Cox is a regulatory phage protein from Enterobacteriaceae. Its binding site is largely helical, a spread of aromatic and aliphatic side chains with charged and polar residues in the connecting loops.

The target sequence used here is: MDKNELEGFIQVGAYPLDAVPYTKFAEMIGRKEQAVRTMIDSQKLPVINWTKPGTPATRASDNWIYLPAFNLGMRKAFFEQPKEYRDAWLLWLGL

The starting binder, a three-helix protein of 68 residues, is: PSDREKAQSLMNFFIAFLFDLATGVPGSGSEANRRAFDREFERRFLRLTEKGKAIIRQMLRAFLYGNQ

Structure prediction before any mutation:
Amino acid sequence: MDKNELEGFIQVGAYPLDAVPYTKFAEMIGRKEQAVRTMIDSQKLPVINWTKPGTPATRASDNWIYLPAFNLGMRKAFFEQPKEYRDAWLLWLGL
Amino acid sequence: PSDREKAQSLMNFFIAFLFDLATGVPGSGSEANRRAFDREFERRFLRLTEKGKAIIRQMLRAFLYGNQ
């Protein structure tokens, strides 16, 4: 499967690491970086902070989104929709 | 835009919808919002070429069920 054909959604194993910098994440989901930063600040996203032991985690560029947890949350959101809407949509698409 | 770019944009639209649901954006779980999403998704899907439709289906299968 062509890597470029998968670029539009978050897939576990799509990058060398299971996490991406929040700026790349914003790009991947079509949101402004500020919107993603706001969600990180509100603890709405699964964040890993990449800091060396003994240094403060004070830089925004240190925030990475942990994609397996994000994808799990997205799948959960989809399947927790009312069954009638969810199943009709899937059936219509042949999924 | 290419078939892949159109499919990618539509996948982004789907992910954005789920993102609002998962993060508790007010109104995102309402029937009105779900209907609006369904209508726009269907409108854009039906305008895709057969290649574009195949691409978005594969993206959705991979996201929802994992790669086969």
């Amino acid at each position: 499967m062509d890597k470029n054909e998968l670029e539009g959604f978050i897939q576990v194993g799509a990058y060398p690491l299971d996490a991406v910098p929040y700026t790349k994440f914003a790009e991947m989901i079509g949101r402004k970086e500020q919107a993603v930063r706001t969600m990180i600040d509100s603890q709405k996203l699964p964040v890993i902070n990449w800091t060396k032991p003994g240094t403060p985690a004070t830089r925004a560029s240190d925030n990475w989104i942990y994609l397996p947890a994000f994808n799990l949350g997205m799948r959960k959101a989809f399947f927790e929709q009312p069954k009638e809407y969810r199943d009709a949509w899937l059936l219509w698409l042949g999924l | 835009p290419s078939d892949r770019e159109k499919a990618q944009s539509l996948m982004n639209f789907f992910i954005a919808f789920l993102f609002d649901l998962a993060t508790g954006v007010p109104g995102s779980g309402s029937e009105a919002n779900r209907r609006a999403f369904d209508r726009e998704f269907e409108r854009r899907f039906l305008r895709l070429t057969e290649k574009g439709k195949a691409i978005i289906r594969q993206m959705l299968r991979a996201f929802l069920y994992g790669n086969q």

Binder helix 1 runs past target F9, I29, R31, K44, M74 and F78. Helix 2 lies against target Y85, W89, W92 and L93, while helix 3 and the loop after it reach target R75, F78, F79 and L95. The structures are modeled, so every effect on binding is a prediction rather than a measurement. Each variant is built on the best design so far, the incumbent, and compared with it.

The first variant combines F19M in helix 1 with L64Y in helix 3 and is predicted to be neutral. Methionine keeps the phenylalanine's contacts with target I29, M39, F70 and M74 but loses F25 and L45. Tyrosine retains the leucine's packing against target F78 and F79, adding L90 and a backbone hydrogen bond to R75. Gains and losses may cancel, or neither may matter much. The starting design remains the incumbent.

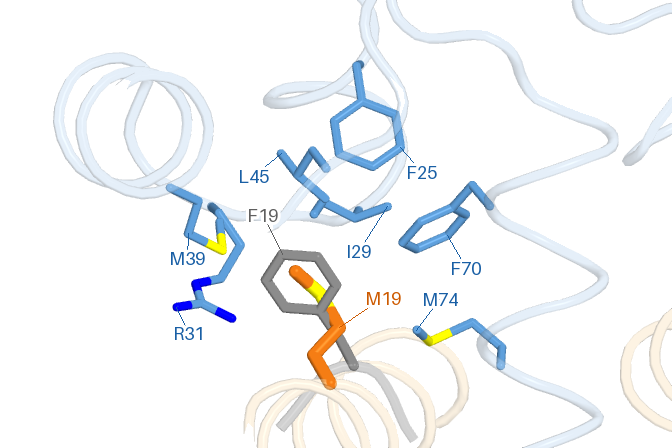
Binder F19M is shown with the old side chain in gray and the new one in orange, among target residues in blue that include F25, I29, M39 and M74. Each close-up shows one of several predicted models, with close polar atoms joined by dashes; the text goes by what most predictions agree on, which may be fewer bonds.

M11W in helix 1, paired with M59R in helix 3, leaves the score about level. Binder M11 rests on target F9 and M59 only grazes target E5 and L6, whereas neither replacement holds a lasting contact. These methionine contacts therefore seem dispensable, but the incumbent stands.

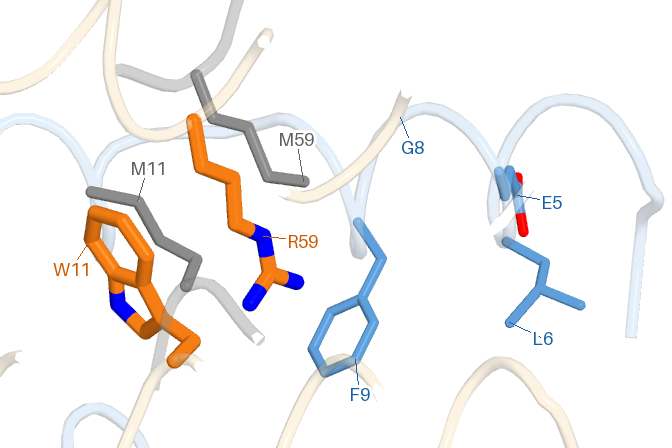
Binder M11W and M59R appear with target E5, L6, G8 and F9.

The variant carrying F19L in helix 1 and Y65F in the C-terminal loop is superior by the score. Leucine touches only target M39 and M74, a smaller patch than phenylalanine covers. Binder F65, lacking the tyrosine hydroxyl, stays on target F79 and exchanges L95 for L90. Elsewhere, binder L18 gains target A77 and binder I55 gains target M1. A wholly nonpolar ring may suit the surroundings of position 65, or a smaller residue at 19 may let helix 1 settle differently, but the effects cannot be separated. Both substitutions are carried forward.

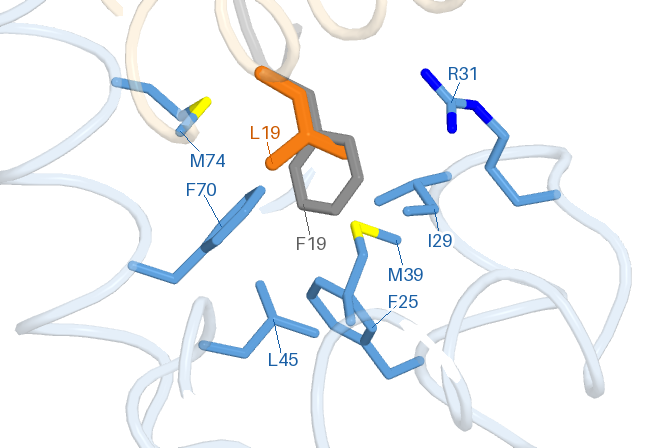
Binder F19L is shown among target F25, I29, M39, L45, F70 and M74.

Together, T23K in helix 1 and E42D in helix 2 are predicted to be strongly deleterious. In the incumbent, binder T23 lies against target K44 and makes a backbone hydrogen bond to it, while binder E42 leans on target W92. The variant cannot be placed reliably on the target, so its contacts are unknown. One plausible cause is repulsion between the new lysine and target K44. The pair is discarded.

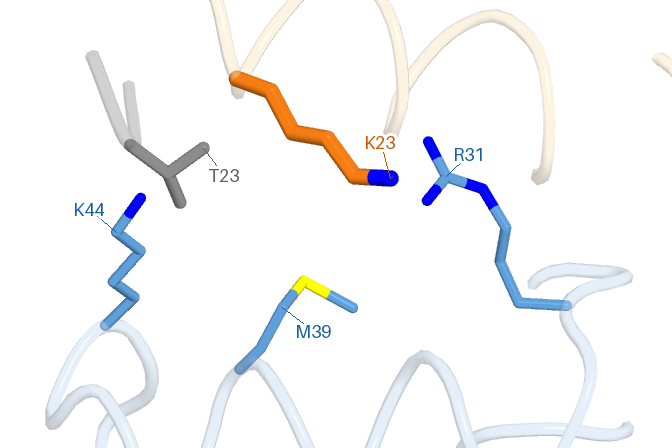
Binder T23K, overlaid on the incumbent's pose, is shown near target R31, M39 and K44.

E42S alone is predicted to be neutral and is not kept. Serine still touches target W92, so the length and charge of glutamate appear unnecessary. This points toward T23K as the source of the preceding drop, although aspartate could carry its own penalty at position 42.

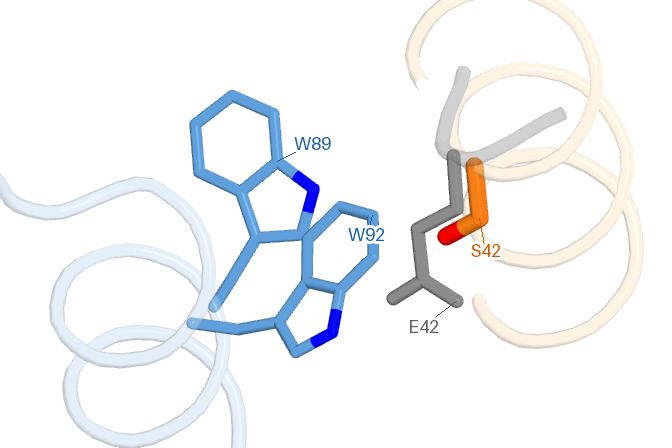
Binder E42S appears beside target W89 and W92.

With L64G in helix 3, the design scores about the same as the incumbent, which stays. Removing the side chain gives up packing on target F78 and F79 and leaves only a glancing contact with R75. Binder F65 now reaches target R75, and binder R61 forms a hydrogen bond to the backbone of target G94, which may compensate.

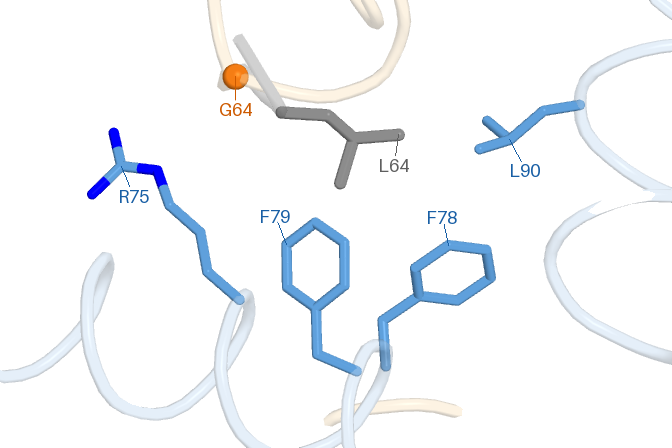
Binder L64G is shown with target R75, F78, F79 and L90.

R34V, in helix 2, is inferior by the score and is rejected. Arginine lies against target P82, whereas valine meets target Y85, and binder R4, F17 and I55 lose contacts elsewhere. A short, β-branched side chain may be a poor substitute for a long, flexible one that favors a helix, though the contacts alone do not establish the cause.

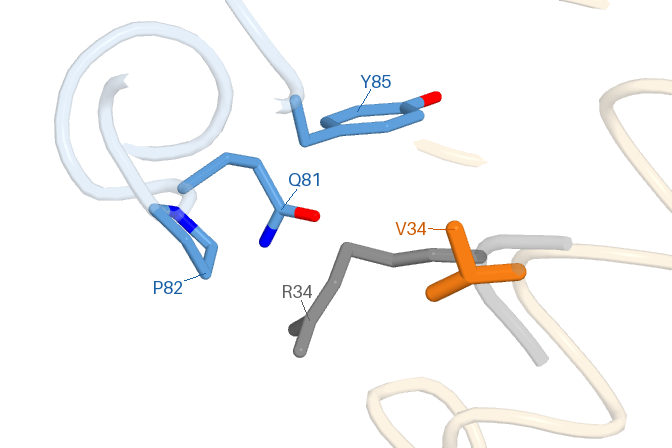
Binder R34V is drawn alongside target Q81, P82 and Y85.

The helix 3 substitutions I55Y and Q58V are jointly predicted to be neutral. Both positions touch target M1 before and after the change. Chain ends are often mobile, which may explain why offering this one an aromatic ring and a nonpolar branch brings no advantage. Neither substitution is retained.

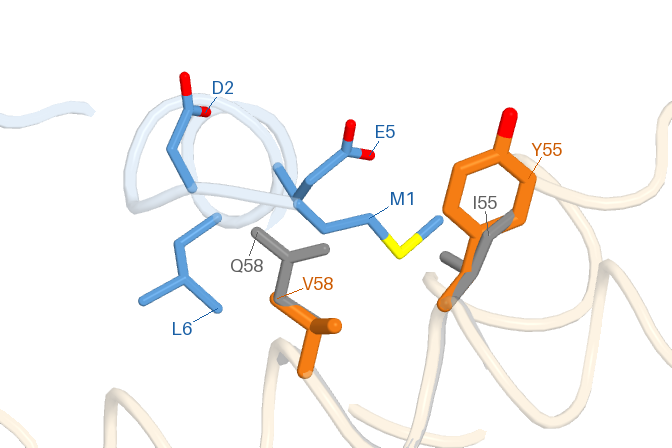
Binder I55Y and Q58V appear with target M1, D2, E5 and L6.

Combining F17Q in helix 1 with A54W in helix 3 makes little difference to the score. Glutamine gives up the ring's contact with target Q81, while tryptophan settles against target M1, which alanine scarcely reaches. Both contacts may be minor, or they may offset each other. The incumbent is unchanged.

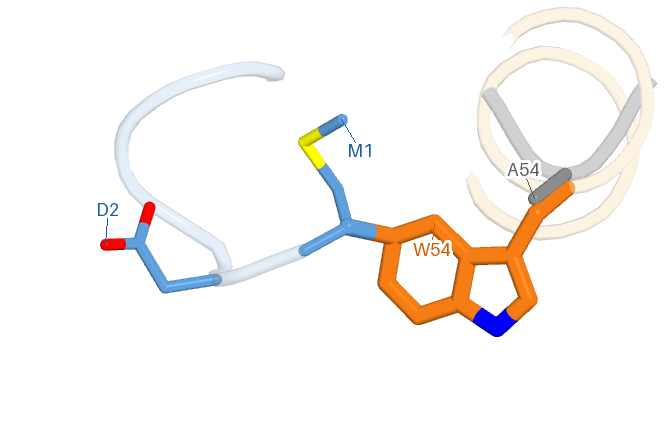
Binder A54W is shown next to target M1 and D2.

A variant with L18Y in helix 1 and L46Q in helix 2 is predicted to be neutral and is set aside. Tyrosine keeps target A77 and F78 but trades M74 for Q81. Glutamine, like leucine, lies against target W92, presumably through its methylene groups. Binder R34 also loses its contact with target P82, which suggests that this loss alone does not explain the R34V result.

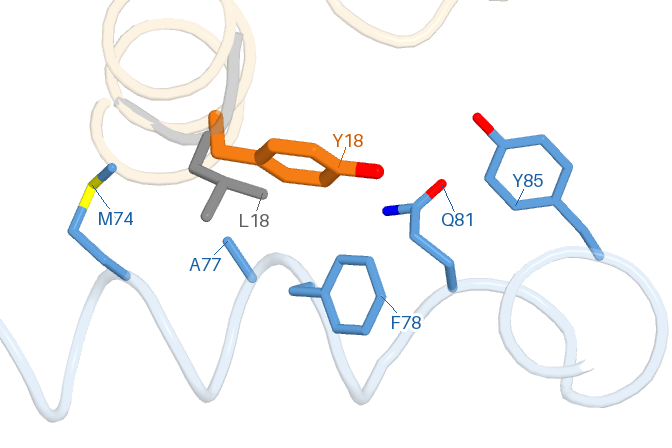
Binder L18Y is drawn among target M74, A77, F78, Q81 and Y85.

G66P, in the loop after helix 3, is predicted to be beneficial. Glycine has no persistent partner, whereas the proline ring rests against target R75, and binder F63 ceases to pack on that residue. Proline also restricts a backbone that glycine leaves flexible, so the gain may reflect a loop that is easier to order as well as the new contact. This variant becomes the incumbent.

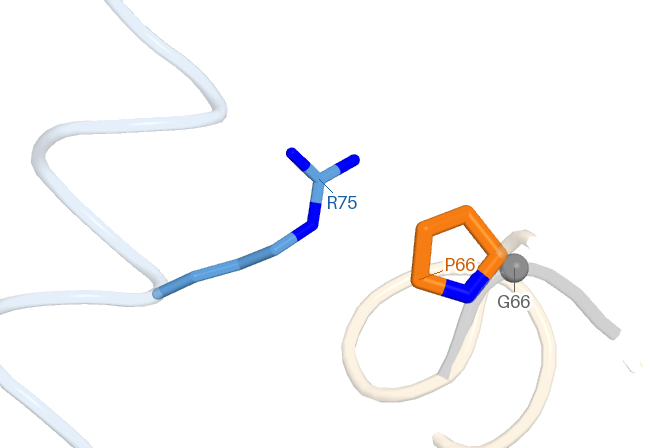
Binder G66P appears beside target R75.

The helix 1 substitution A16N gives a design that is superior by the score. Alanine only brushes target R31. Asparagine lies against it and forms hydrogen bonds both to R31 and to the backbone of target I29. An amide can donate and accept hydrogen bonds, which probably suits this polar spot where a target helix gives way to a loop. A16N joins the incumbent.

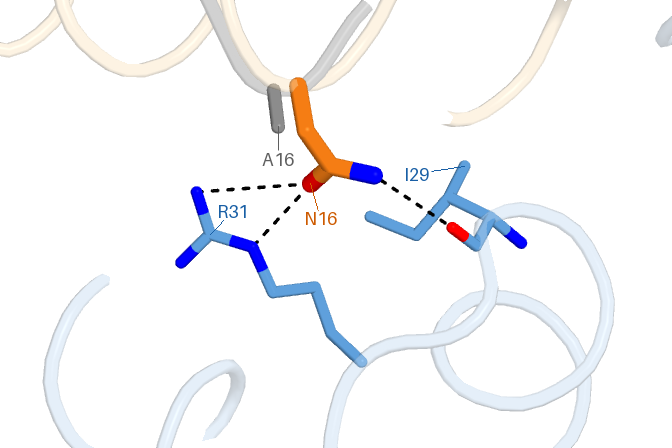
Binder A16N is shown with target I29 and R31.

Introducing D38M in helix 2 with L60V in helix 3 is predicted to be neutral. Methionine packs against target Y85 and W89, which aspartate hardly meets, and valine adds target L93 to the leucine's partners, W89 and L95. Meanwhile, binder F41 shifts from target L93 to W92, and binder L46 loses W92. Packing seems to be redistributed more than improved, and the pair is not adopted.

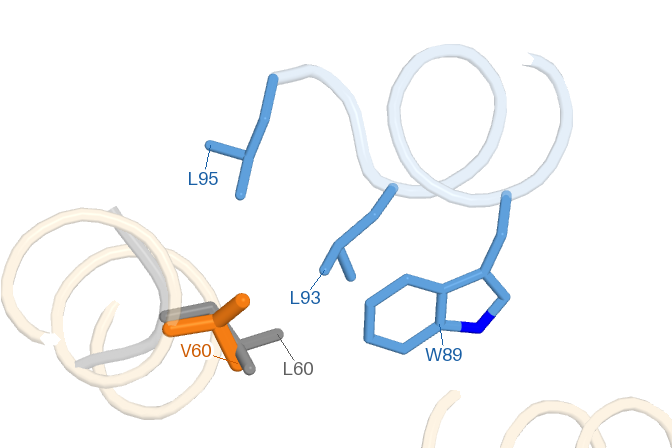
Binder L60V is drawn with target W89, L93 and L95.

R4E reverses a charge early in helix 1 and scores on a par with the incumbent. The arginine's salt bridge to target E5 disappears, and glutamate finds no regular partner. Water may compete well for this ion pair, leaving it little net value. The incumbent keeps R4.

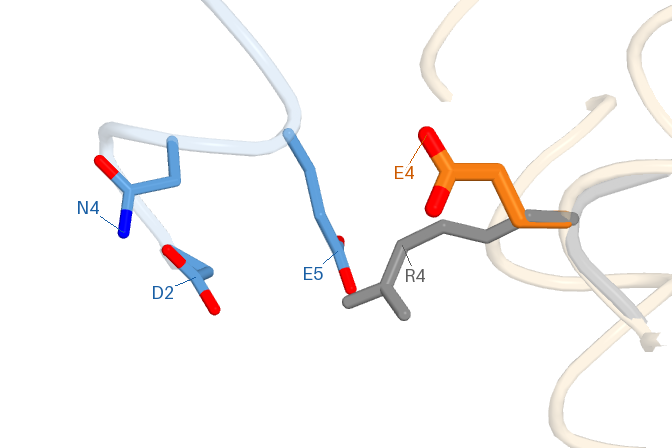
Binder R4E appears near target D2, N4 and E5.

For R4T in helix 1 with D38Y in helix 2, the predicted effect is neutral, and neither is kept. Threonine also forfeits the salt bridge to target E5. Tyrosine makes fuller contact than aspartate with target Y85 and W89, but binder F37 loses W89, so neighboring side chains may be competing for the same surface.

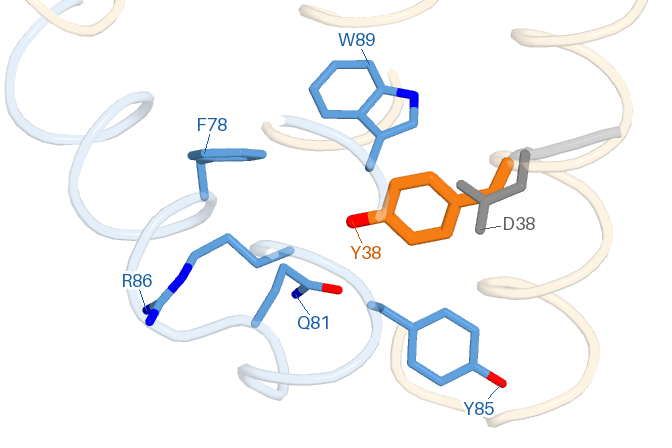
Binder D38Y is shown among target F78, Q81, Y85, R86 and W89.

The adjacent helix 2 substitutions F37I and D38F leave the score essentially unchanged. Isoleucine preserves the contact with target W89, and the new phenylalanine reaches target W89 and W92. In helix 3, however, binder L60 loses target W89 and L95, and binder R57 loses L95. Added bulk at position 38 again appears to exchange one set of contacts for another, and the incumbent holds.

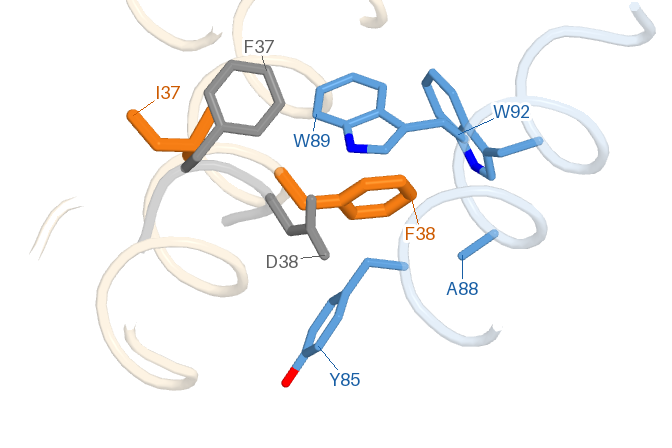
Binder F37I and D38F appear with target Y85, A88, W89 and W92.

The best design overall carries A16N, F19L, Y65F and G66P. It is far superior to the starting binder by the score, and its interface is predicted with confidence.

Its sequence is: PSDREKAQSLMNFFINFLLDLATGVPGSGSEANRRAFDREFERRFLRLTEKGKAIIRQMLRAFLFPNQ

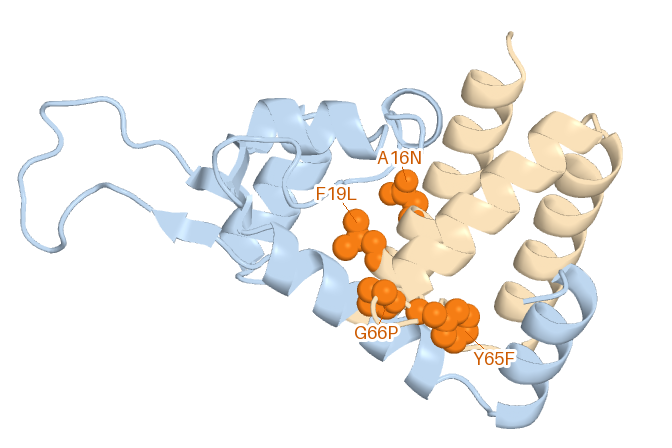
The whole complex is shown with the target in pale blue, the binder in pale orange and the side chains that differ from the start as orange spheres.

Against Cox, the predictions favor a broad nonpolar face with well-matched polar groups beside it. Binder F14, L18, L19 and F63 cover the region of target M39, M74 and F78, while binder F37, F41, F45 and L60 cover target W89, W92, L93 and L95. Several of these aromatic and aliphatic residues are never varied, so their importance is inferred from contacts. Leucine at binder position 19 and phenylalanine at 65 are favored as a pair. The clearest individual preferences are proline at 66, against target R75, and asparagine at 16, hydrogen-bonded to target I29 and R31 beside the salt bridge from binder D20.

The predictions argue for keeping arginine over valine at binder position 34 and, less certainly, for keeping threonine at 23 and avoiding a positive charge next to target K44. They show little reward for extra bulk against the target's N-terminus, for the salt bridge at binder position 4, or, in the combinations tried, for a large side chain at position 38, where new contacts come with losses nearby.